# Tuning a minibinder against an ACT domain-containing protein

The target is an ACT domain-containing protein from Eubacteriales, and the sequence used may be just one domain of it. The binding site spans strands near its N-terminus, neighbouring helices and loops, and a helix and strand farther along the chain.

Target sequence: MKKKEEKLSYYLIEASAVPKVYKKIIETKELLARDPDISIAEAVSRVGLSRSTYYKYKDSIFRFRDIDTKRPVTIHAKLVDRKGVLSGLLQLVSELGANIITINQSIPTDGIALLTLSISTQNLSVSIEELVEKAAVTDGISSFEILQG

The binder has 75 residues, arranged as three helices and a C-terminal strand.

Starting binder: SPEVEALVDAIQIFARAESTGGVPLEDVQYAVELINRYKDSKDPFVKQLVRVLEIQLVQYVEEKLPDKYELLLIN

In silico complex, binder last:
Amino acid sequence: MKKKEEKLSYYLIEASAVPKVYKKIIETKELLARDPDISIAEAVSRVGLSRSTYYKYKDSIFRFRDIDTKRPVTIHAKLVDRKGVLSGLLQLVSELGANIITINQSIPTDGIALLTLSISTQNLSVSIEELVEKAAVTDGISSFEILQG
Amino acid sequence: SPEVEALVDAIQIFARAESTGGVPLEDVQYAVELINRYKDSKDPFVKQLVRVLEIQLVQYVEEKLPDKYELLLIN
Repeated sequence: MKKKEEKLSYYLIEASAVPKVYKKIIETKELLARDPDISIAEAVSRVGLSRSTYYKYKDSIFRFRDIDTKRPVTIHAKLVDRKGVLSGLLQLVSELGANIITINQSIPTDGIALLTLSISTQNLSVSIEELVEKAAVTDGISSFEILQG
Repeated sequence: SPEVEALVDAIQIFARAESTGGVPLEDVQYAVELINRYKDSKDPFVKQLVRVLEIQLVQYVEEKLPDKYELLLIN
């Protein structure tokens, strides 16, 4: 018997086109997550759903939400706007064990784009100082700094 | 590699969204297709890029399209 999660796909759906039963399944799961003492019977009753319908869909429909992450380190960098520079930097920081969380980038001015990079450093194979040093000498990177706030 | 190039190109579109004024809906849909195409990759770097694109996509949809679209995982 295959596990359901191997078959899950992402869908972007107009809100008005989402079936009400899908919304009720999600609502039931969220109620159960908020209140650890509520029974499934009580949760489905409050939402207006049967237990059999809940069990039919519970492993098939999920709301995609941000995963809670550890406090990230924020980095500001200046990148030459040339093909391969961004991907090369992302590959370097990933290879050193950084988990990339978010990326924001300006439209280039005079061929330089400003990058704000948020990373998790708990699995770094090097010190944060060594990461900064390696990134700063990477082709196309004119600066790479940790933001102190 | 072609999968890295496609994922990074999509990530960059979202990364610049504040400066460009948004992401065209067709590029939002394409990001969904890329995530589905590569979510089971065994390449650690590709897996990380898929995760980055997932985060960027969710953040964009929630902030810019909150009452028009839902992003769901369905079997």

All structures and binding outcomes here are computed, not measured. Each step makes one or more substitutions in the incumbent, the best binder so far.

## Step 1: E70V

Is E70V predicted to be deleterious to binding?

Result: No, it is about neutral, and the incumbent stays.

Glu70, on the binder's strand, forms a salt bridge with target Arg63. Valine gives this up but keeps the backbone hydrogen bond to target Ile13 and the packing against Ala15 and Val18. The charge therefore seems dispensable.

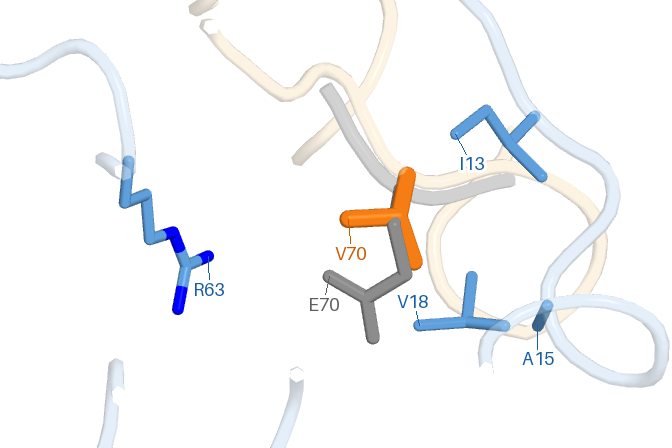
E70V beside target Ile13, Ala15, Val18 and Arg63, with the old side chain gray, the new one orange and target residues blue. Throughout, dashed lines are the polar contacts of just the one model drawn; the text counts only contacts that most of the models share.

## Step 2: I74E

How does the I74E variant fare against the incumbent?

Result: It is predicted to fare about equally and is not kept.

Ile74, on the binder's strand, lies against target Tyr11 and Tyr22. Glutamate loses Tyr22 but adds a hydrogen bond to Tyr11, and backbone pairing with target Ser9 persists. The polar contact may offset the lost packing.

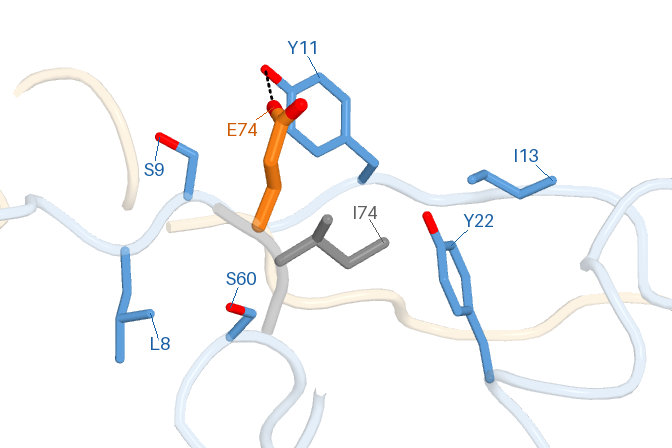
I74E with target Ser9, Tyr11 and Tyr22.

## Step 3: L73I

How does the L73I variant bind compared with the incumbent?

Result: It is predicted to bind more tightly and becomes the incumbent.

Leu73, on the binder's strand, touches target Leu8, Tyr10 and Phe64 and pairs with the backbone of Phe62. Isoleucine keeps these contacts and also rests against target Phe62 and Arg63. Its branching close to the backbone suits a strand and may fit better in this version of the binder.

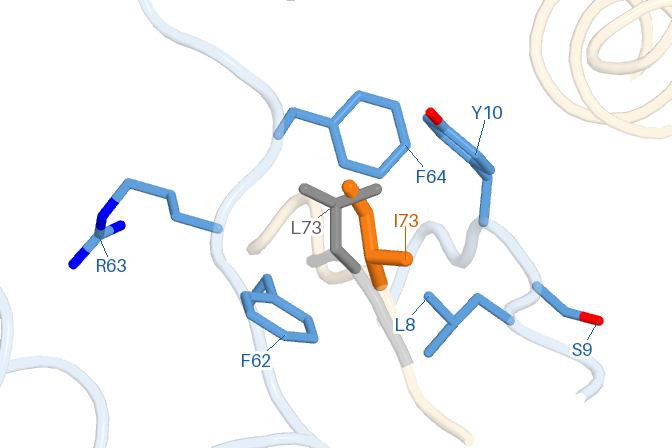
L73I with target Leu8, Tyr10, Phe62, Arg63 and Phe64.

## Step 4: Q56N + L57M + E70R

Is Q56N + L57M + E70R a gain, a loss or neutral for binding?

Result: A predicted loss, so the incumbent stays.

In the binder's third helix, Asn56 only grazes the target, as glutamine did, and Met57 loses leucine's faint contact with target Phe64. Binder Arg70 keeps its backbone pairing but replaces the salt bridge to target Arg63 with a like charge. Repulsion is plausible, though no substitution is tested alone.

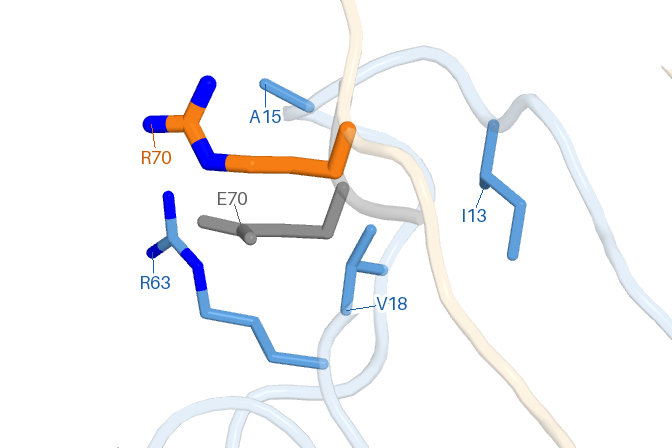
E70R with target Ile13, Ala15, Val18 and Arg63.

## Step 5: I55M + Y69R

Is complex formation favoured or disfavoured by I55M + Y69R?

Result: Disfavoured in the model, and the pair is dropped.

Met55, in the binder's third helix, keeps its contact with target Ile67 and reaches Phe64. On the binder's strand, Tyr69 covers target Leu12 and Glu14, whereas arginine touches only Leu12 and forms no salt bridge. Either the missing ring or the more flexible methionine could be responsible.

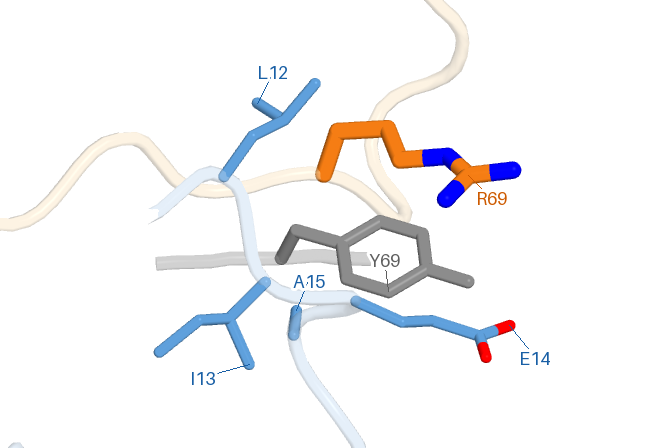
Y69R with target Leu12 and Glu14.

## Step 6: V28L + V32M + Q48R

Is V28L + V32M + Q48R deleterious to binding?

Result: No, it is computed to be about neutral and is not carried forward.

In the binder's second helix, Leu28 meets target Leu12 as valine did, while the longer Met32 extends from target Tyr10 and Tyr11 to Leu12 and Phe64. In the third helix, Arg48 hydrogen bonds to the backbone of target Ser94, a residue glutamine also bonded to. The wider contact brings no evident benefit.

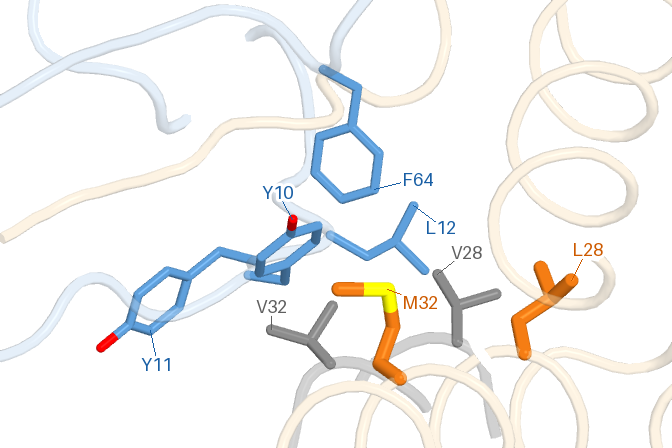
V32M and V28L with target Tyr10, Tyr11, Leu12 and Phe64.

## Step 7: K68R + Y69F

How does the K68R + Y69F variant fare against the incumbent?

Result: About equally in the prediction, so the incumbent stays.

Binder loop residue 68 bonds to target Ala15 through its backbone, which arginine does as readily as lysine. Binder Phe69 still covers target Leu12 and Glu14, suggesting that the tyrosine hydroxyl adds little.

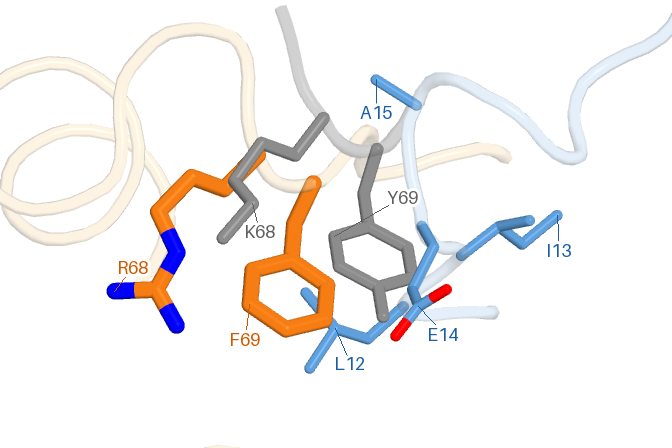
Y69F and K68R with target Leu12, Glu14 and Ala15.

## Step 8: E70V

How does E70V bind compared with the incumbent, which now carries Ile73?

Result: It is expected to bind about as well and is not kept.

Binder Val70 again gives up the salt bridge to target Arg63 while holding Ile13, Ala15 and Val18. Binder Leu71 loses its backbone bond to target Phe64 at no apparent cost.

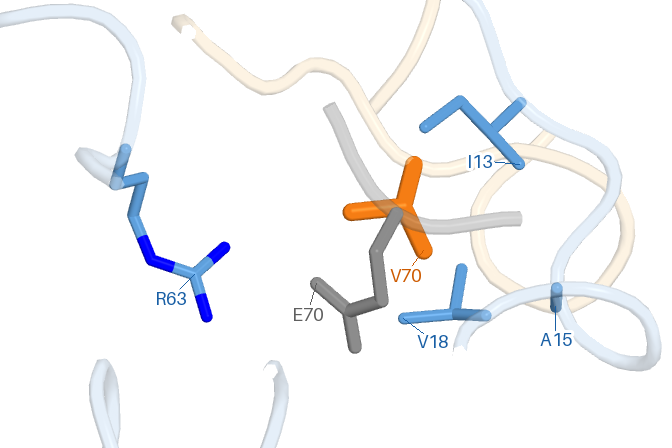
E70V with target Ile13, Ala15, Val18 and Arg63.

## Step 9: P2K + E70V

Is P2K + E70V a gain, a loss or neutral for binding?

Result: Neutral in the model, and the incumbent stays.

Position 2, at the start of the binder's first helix, has no lasting target contact as either proline or lysine. Binder Val70 behaves as before, keeping its nonpolar contacts without the salt bridge.

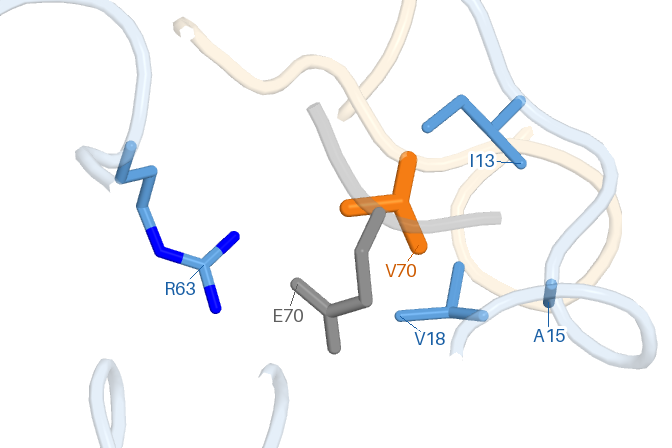
E70V with target Ile13, Ala15, Val18 and Arg63.

## Step 10: V58H + E70V + I73L

Is complex formation favoured or disfavoured by V58H + E70V + I73L?

Result: It is predicted to be favoured, and this variant becomes the incumbent.

In the binder's third helix, Val58 touches target Phe64, and the larger histidine ring reaches Arg63 as well. Val70 releases that same arginine. Binder position 73 returns to leucine, leaving target Arg63 and Phe64 and meeting Ser9.

His58 is a tempting explanation, since E70V alone is neutral and leucine earlier trailed isoleucine. It is never isolated, however, and the substitutions may cooperate around target Arg63.

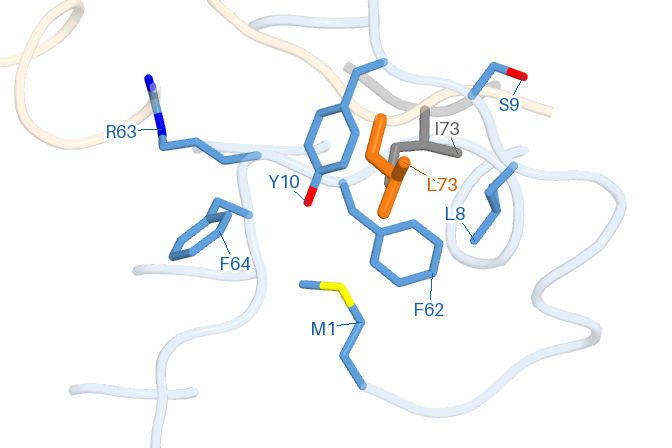
I73L with target Leu8, Ser9, Tyr10, Phe62, Arg63 and Phe64.

## Step 11: Q59R

Is Q59R deleterious to binding?

Result: No, it is predicted to be about neutral and is not kept.

Position 59, in the binder's third helix, only brushes target Thr102 with either side chain. Binder Glu54 loses its salt bridge to target Arg65, apparently without consequence.

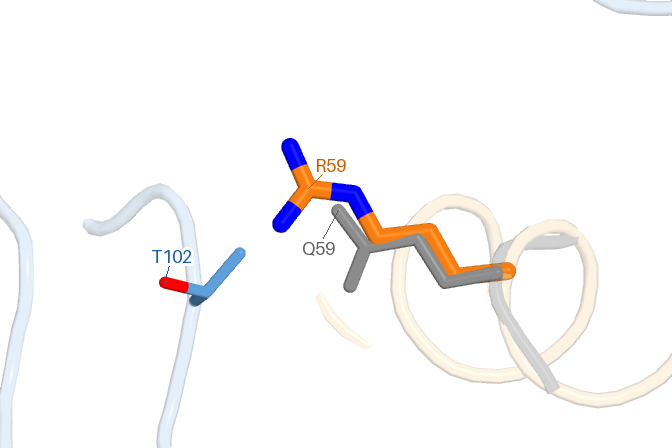
Q59R with target Thr102.

## Step 12: A15D + V28I

How does the A15D + V28I variant fare against the incumbent?

Result: Far worse in the prediction, and it is dropped.

Ala15, in the binder's first helix, nestles against target Ile103 and Asn104 and shares a backbone bond with Gln105. Aspartate hydrogen bonds to Asn104 and the Gln105 backbone but leaves Ile103, and binder Arg16 loses its salt bridge to target Asp81. Binder Ile28 merely firms up contact with target Leu12. A charge crowded into alanine's snug site is the likelier cause, though it is not tested alone.

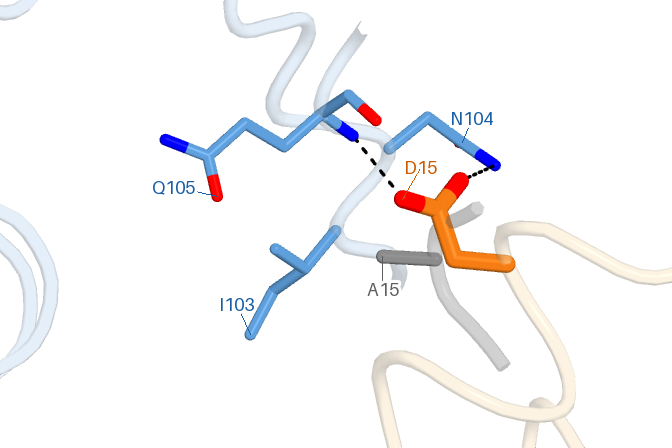
A15D with target Ile103, Asn104 and Gln105.

## Step 13: K39S + R51Q

How does the K39S + R51Q variant bind compared with the incumbent?

Result: It is computed to bind more tightly and becomes the incumbent.

Arg51, in the binder's third helix, touches target Ile67 but sits near the positive Arg65. Glutamine keeps the packing without the charge. In a binder loop, Ser39 gives up lysine's hydrogen bond to the backbone of target Glu6 and just skims Arg65. Less repulsion is a reasonable inference, with the credit belonging to the pair.

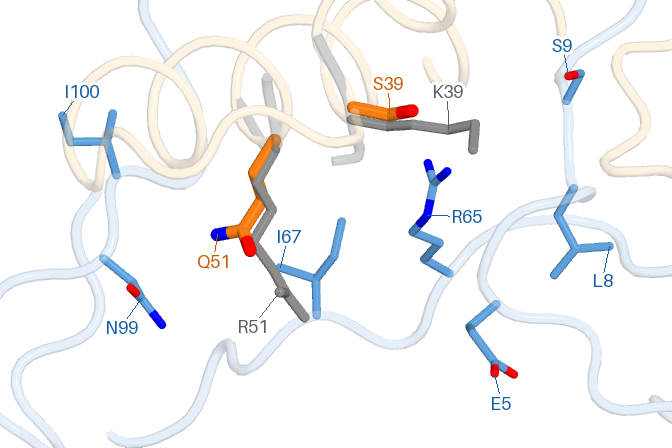
R51Q and K39S with target Arg65 and Ile67.

## Step 14: S19E + V32G + V70Y

Is S19E + V32G + V70Y a gain, a loss or neutral for binding?

Result: A large predicted loss, so the incumbent stays.

Glu19, in the binder's first helix, keeps serine's contact with target Ile107, bonds to its backbone and reaches Ser106. Binder Gly32 loses contact with target Tyr10, and glycine tends to destabilize helices. Binder Tyr70 stretches to target Lys23, adding bulk to the strand. The missing side chain or the extra bulk could each be costly.

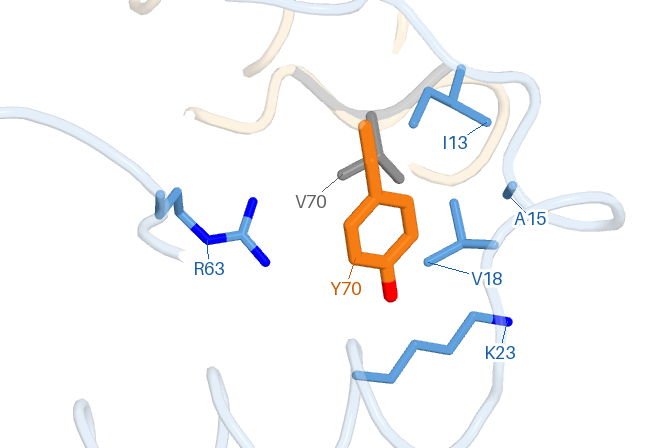
V70Y with target Ile13, Ala15, Val18 and Lys23.

## Step 15: F45M + I55M + V61M

Is complex formation favoured or disfavoured by F45M + I55M + V61M?

Result: Disfavoured in the model, and none is kept.

All lie in the binder's third helix. Phe45 spans target Leu90, Gln91 and Ser94, and methionine loses Ser94. Met55 adds target Phe64 to Ile67 and Ile101, while Met61 touches target Leu12 as valine did. Flexible chains may fit less well than rigid ones here. Both variants containing I55M fare worse, but each has other changes.

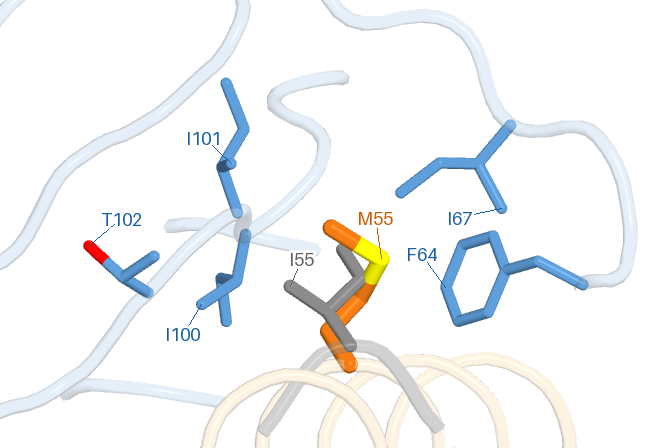
I55M with target Phe64, Ile67 and Ile101.

## Step 16: L49K

Is L49K deleterious to binding?

Result: Yes, it is predicted to be deleterious and is dropped.

Leu49, in the binder's third helix, only lightly touches target Leu90. Lysine makes firmer contact there, while binder Phe45 loses its own. The substitution probably disturbs a hydrophobic patch by bringing a charge into it.

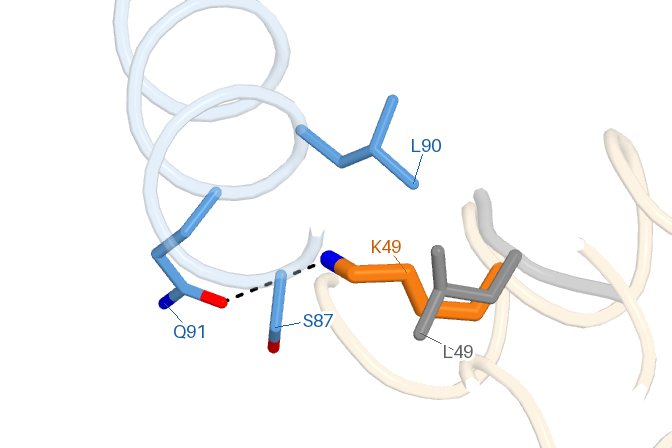
L49K with target Ser87, Leu90 and Gln91.

## Step 17: R16S + S19D

How does the R16S + S19D variant fare against the incumbent?

Result: It is expected to fare about equally, and the incumbent stays.

In the binder's first helix, Ser16 forfeits arginine's salt bridge to target Asp81 and its packing against Gln105 and Pro108, leaving a bond to the Gln105 backbone. Binder Asp19 adds contact with target Ser106 and a bond to the Ile107 backbone. These changes may cancel, or Arg16 may matter less than its contacts suggest.

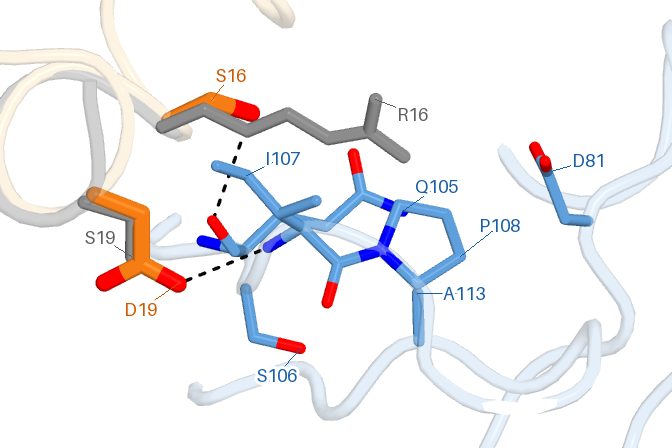
R16S and S19D with target Asp81, Gln105, Ser106, Ile107 and Pro108.

## Step 18: H58Y + D67M + N75V

How does the H58Y + D67M + N75V variant bind compared with the incumbent?

Result: It is predicted to bind more weakly and is not kept.

Binder Tyr58 meets target Arg63 and Phe64 as histidine did, and loop residue 67 still only grazes target Ala15. At the binder's tip, Val75 keeps the backbone bond to target Ser60 but shifts its packing from Ser60 to Phe62. These modest changes do not clearly explain the loss.

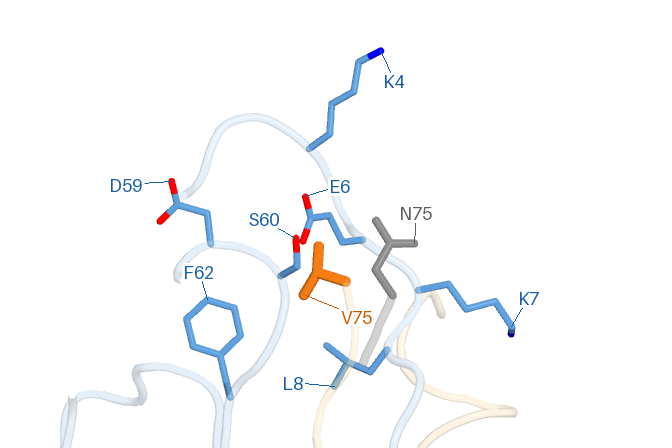
N75V with target Ser60 and Phe62.

## Step 19: L71W

Is L71W a gain, a loss or neutral for binding?

Result: A large predicted loss, and the incumbent stays.

Leu71, on the binder's strand, fits against target Tyr10 and Leu12. Tryptophan keeps Tyr10 but trades Leu12 for Phe64, and binder Ile74 loses touch with target Tyr22. The large ring probably cannot fit leucine's space without disturbing the strand.

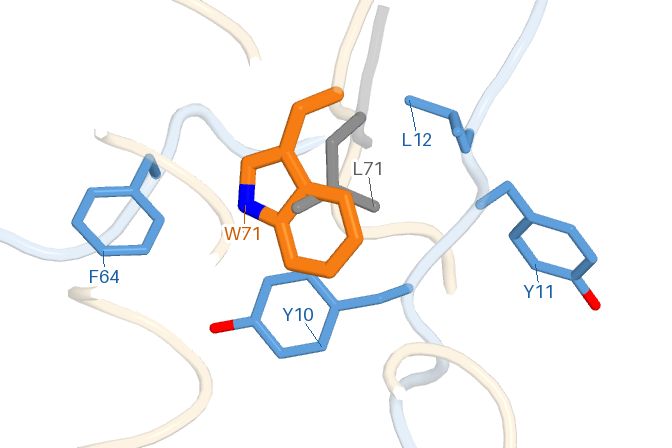
L71W with target Tyr10, Leu12 and Phe64.

## The final design

The best design is the incumbent from step 13, which carries K39S + R51Q + V58H + E70V, with position 73 back at leucine. It is predicted to bind far better than the start, and its interface is modelled with confidence.

Final binder: SPEVEALVDAIQIFARAESTGGVPLEDVQYAVELINRYSDSKDPFVKQLVQVLEIQLHQYVEEKLPDKYVLLLIN

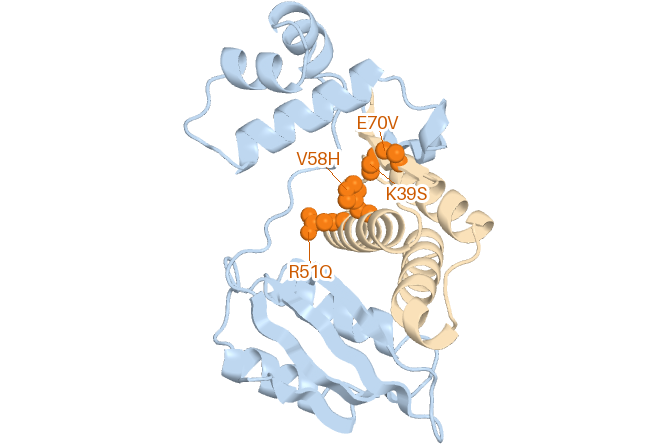
The final complex, with the target pale blue, the binder pale orange and side chains that differ from the start as orange spheres.

## What this target wants from a binder

The predictions favor a binder strand, spanning roughly positions 68 to 75, whose backbone pairs with target Ser9, Tyr11, Ile13 and Phe62. Binder position 71 wants a leucine-sized side chain, and 73 takes leucine or isoleucine depending on its neighbours. An aromatic ring suits 69, valine or glutamate suits 70, and 74 tolerates glutamate.

On the binder's helices, the predictions favor a small, uncharged residue at 15 against target Ile103 and Asn104, and nonpolar side chains at 32, 45, 49 and 55. Near target Arg63 and Arg65, they favor His58 together with uncharged residues at 39 and 51. Apart from 49, these preferences rest on combined substitutions.

The clearest things to avoid are tryptophan at binder position 71 and lysine at 49. Aspartate at 15, glycine at 32, methionine at 55 and arginine or tyrosine at 70 are suspect, though never tested alone. Throughout, good fit and compatible charge appear to matter more to predicted binding than extra contacts.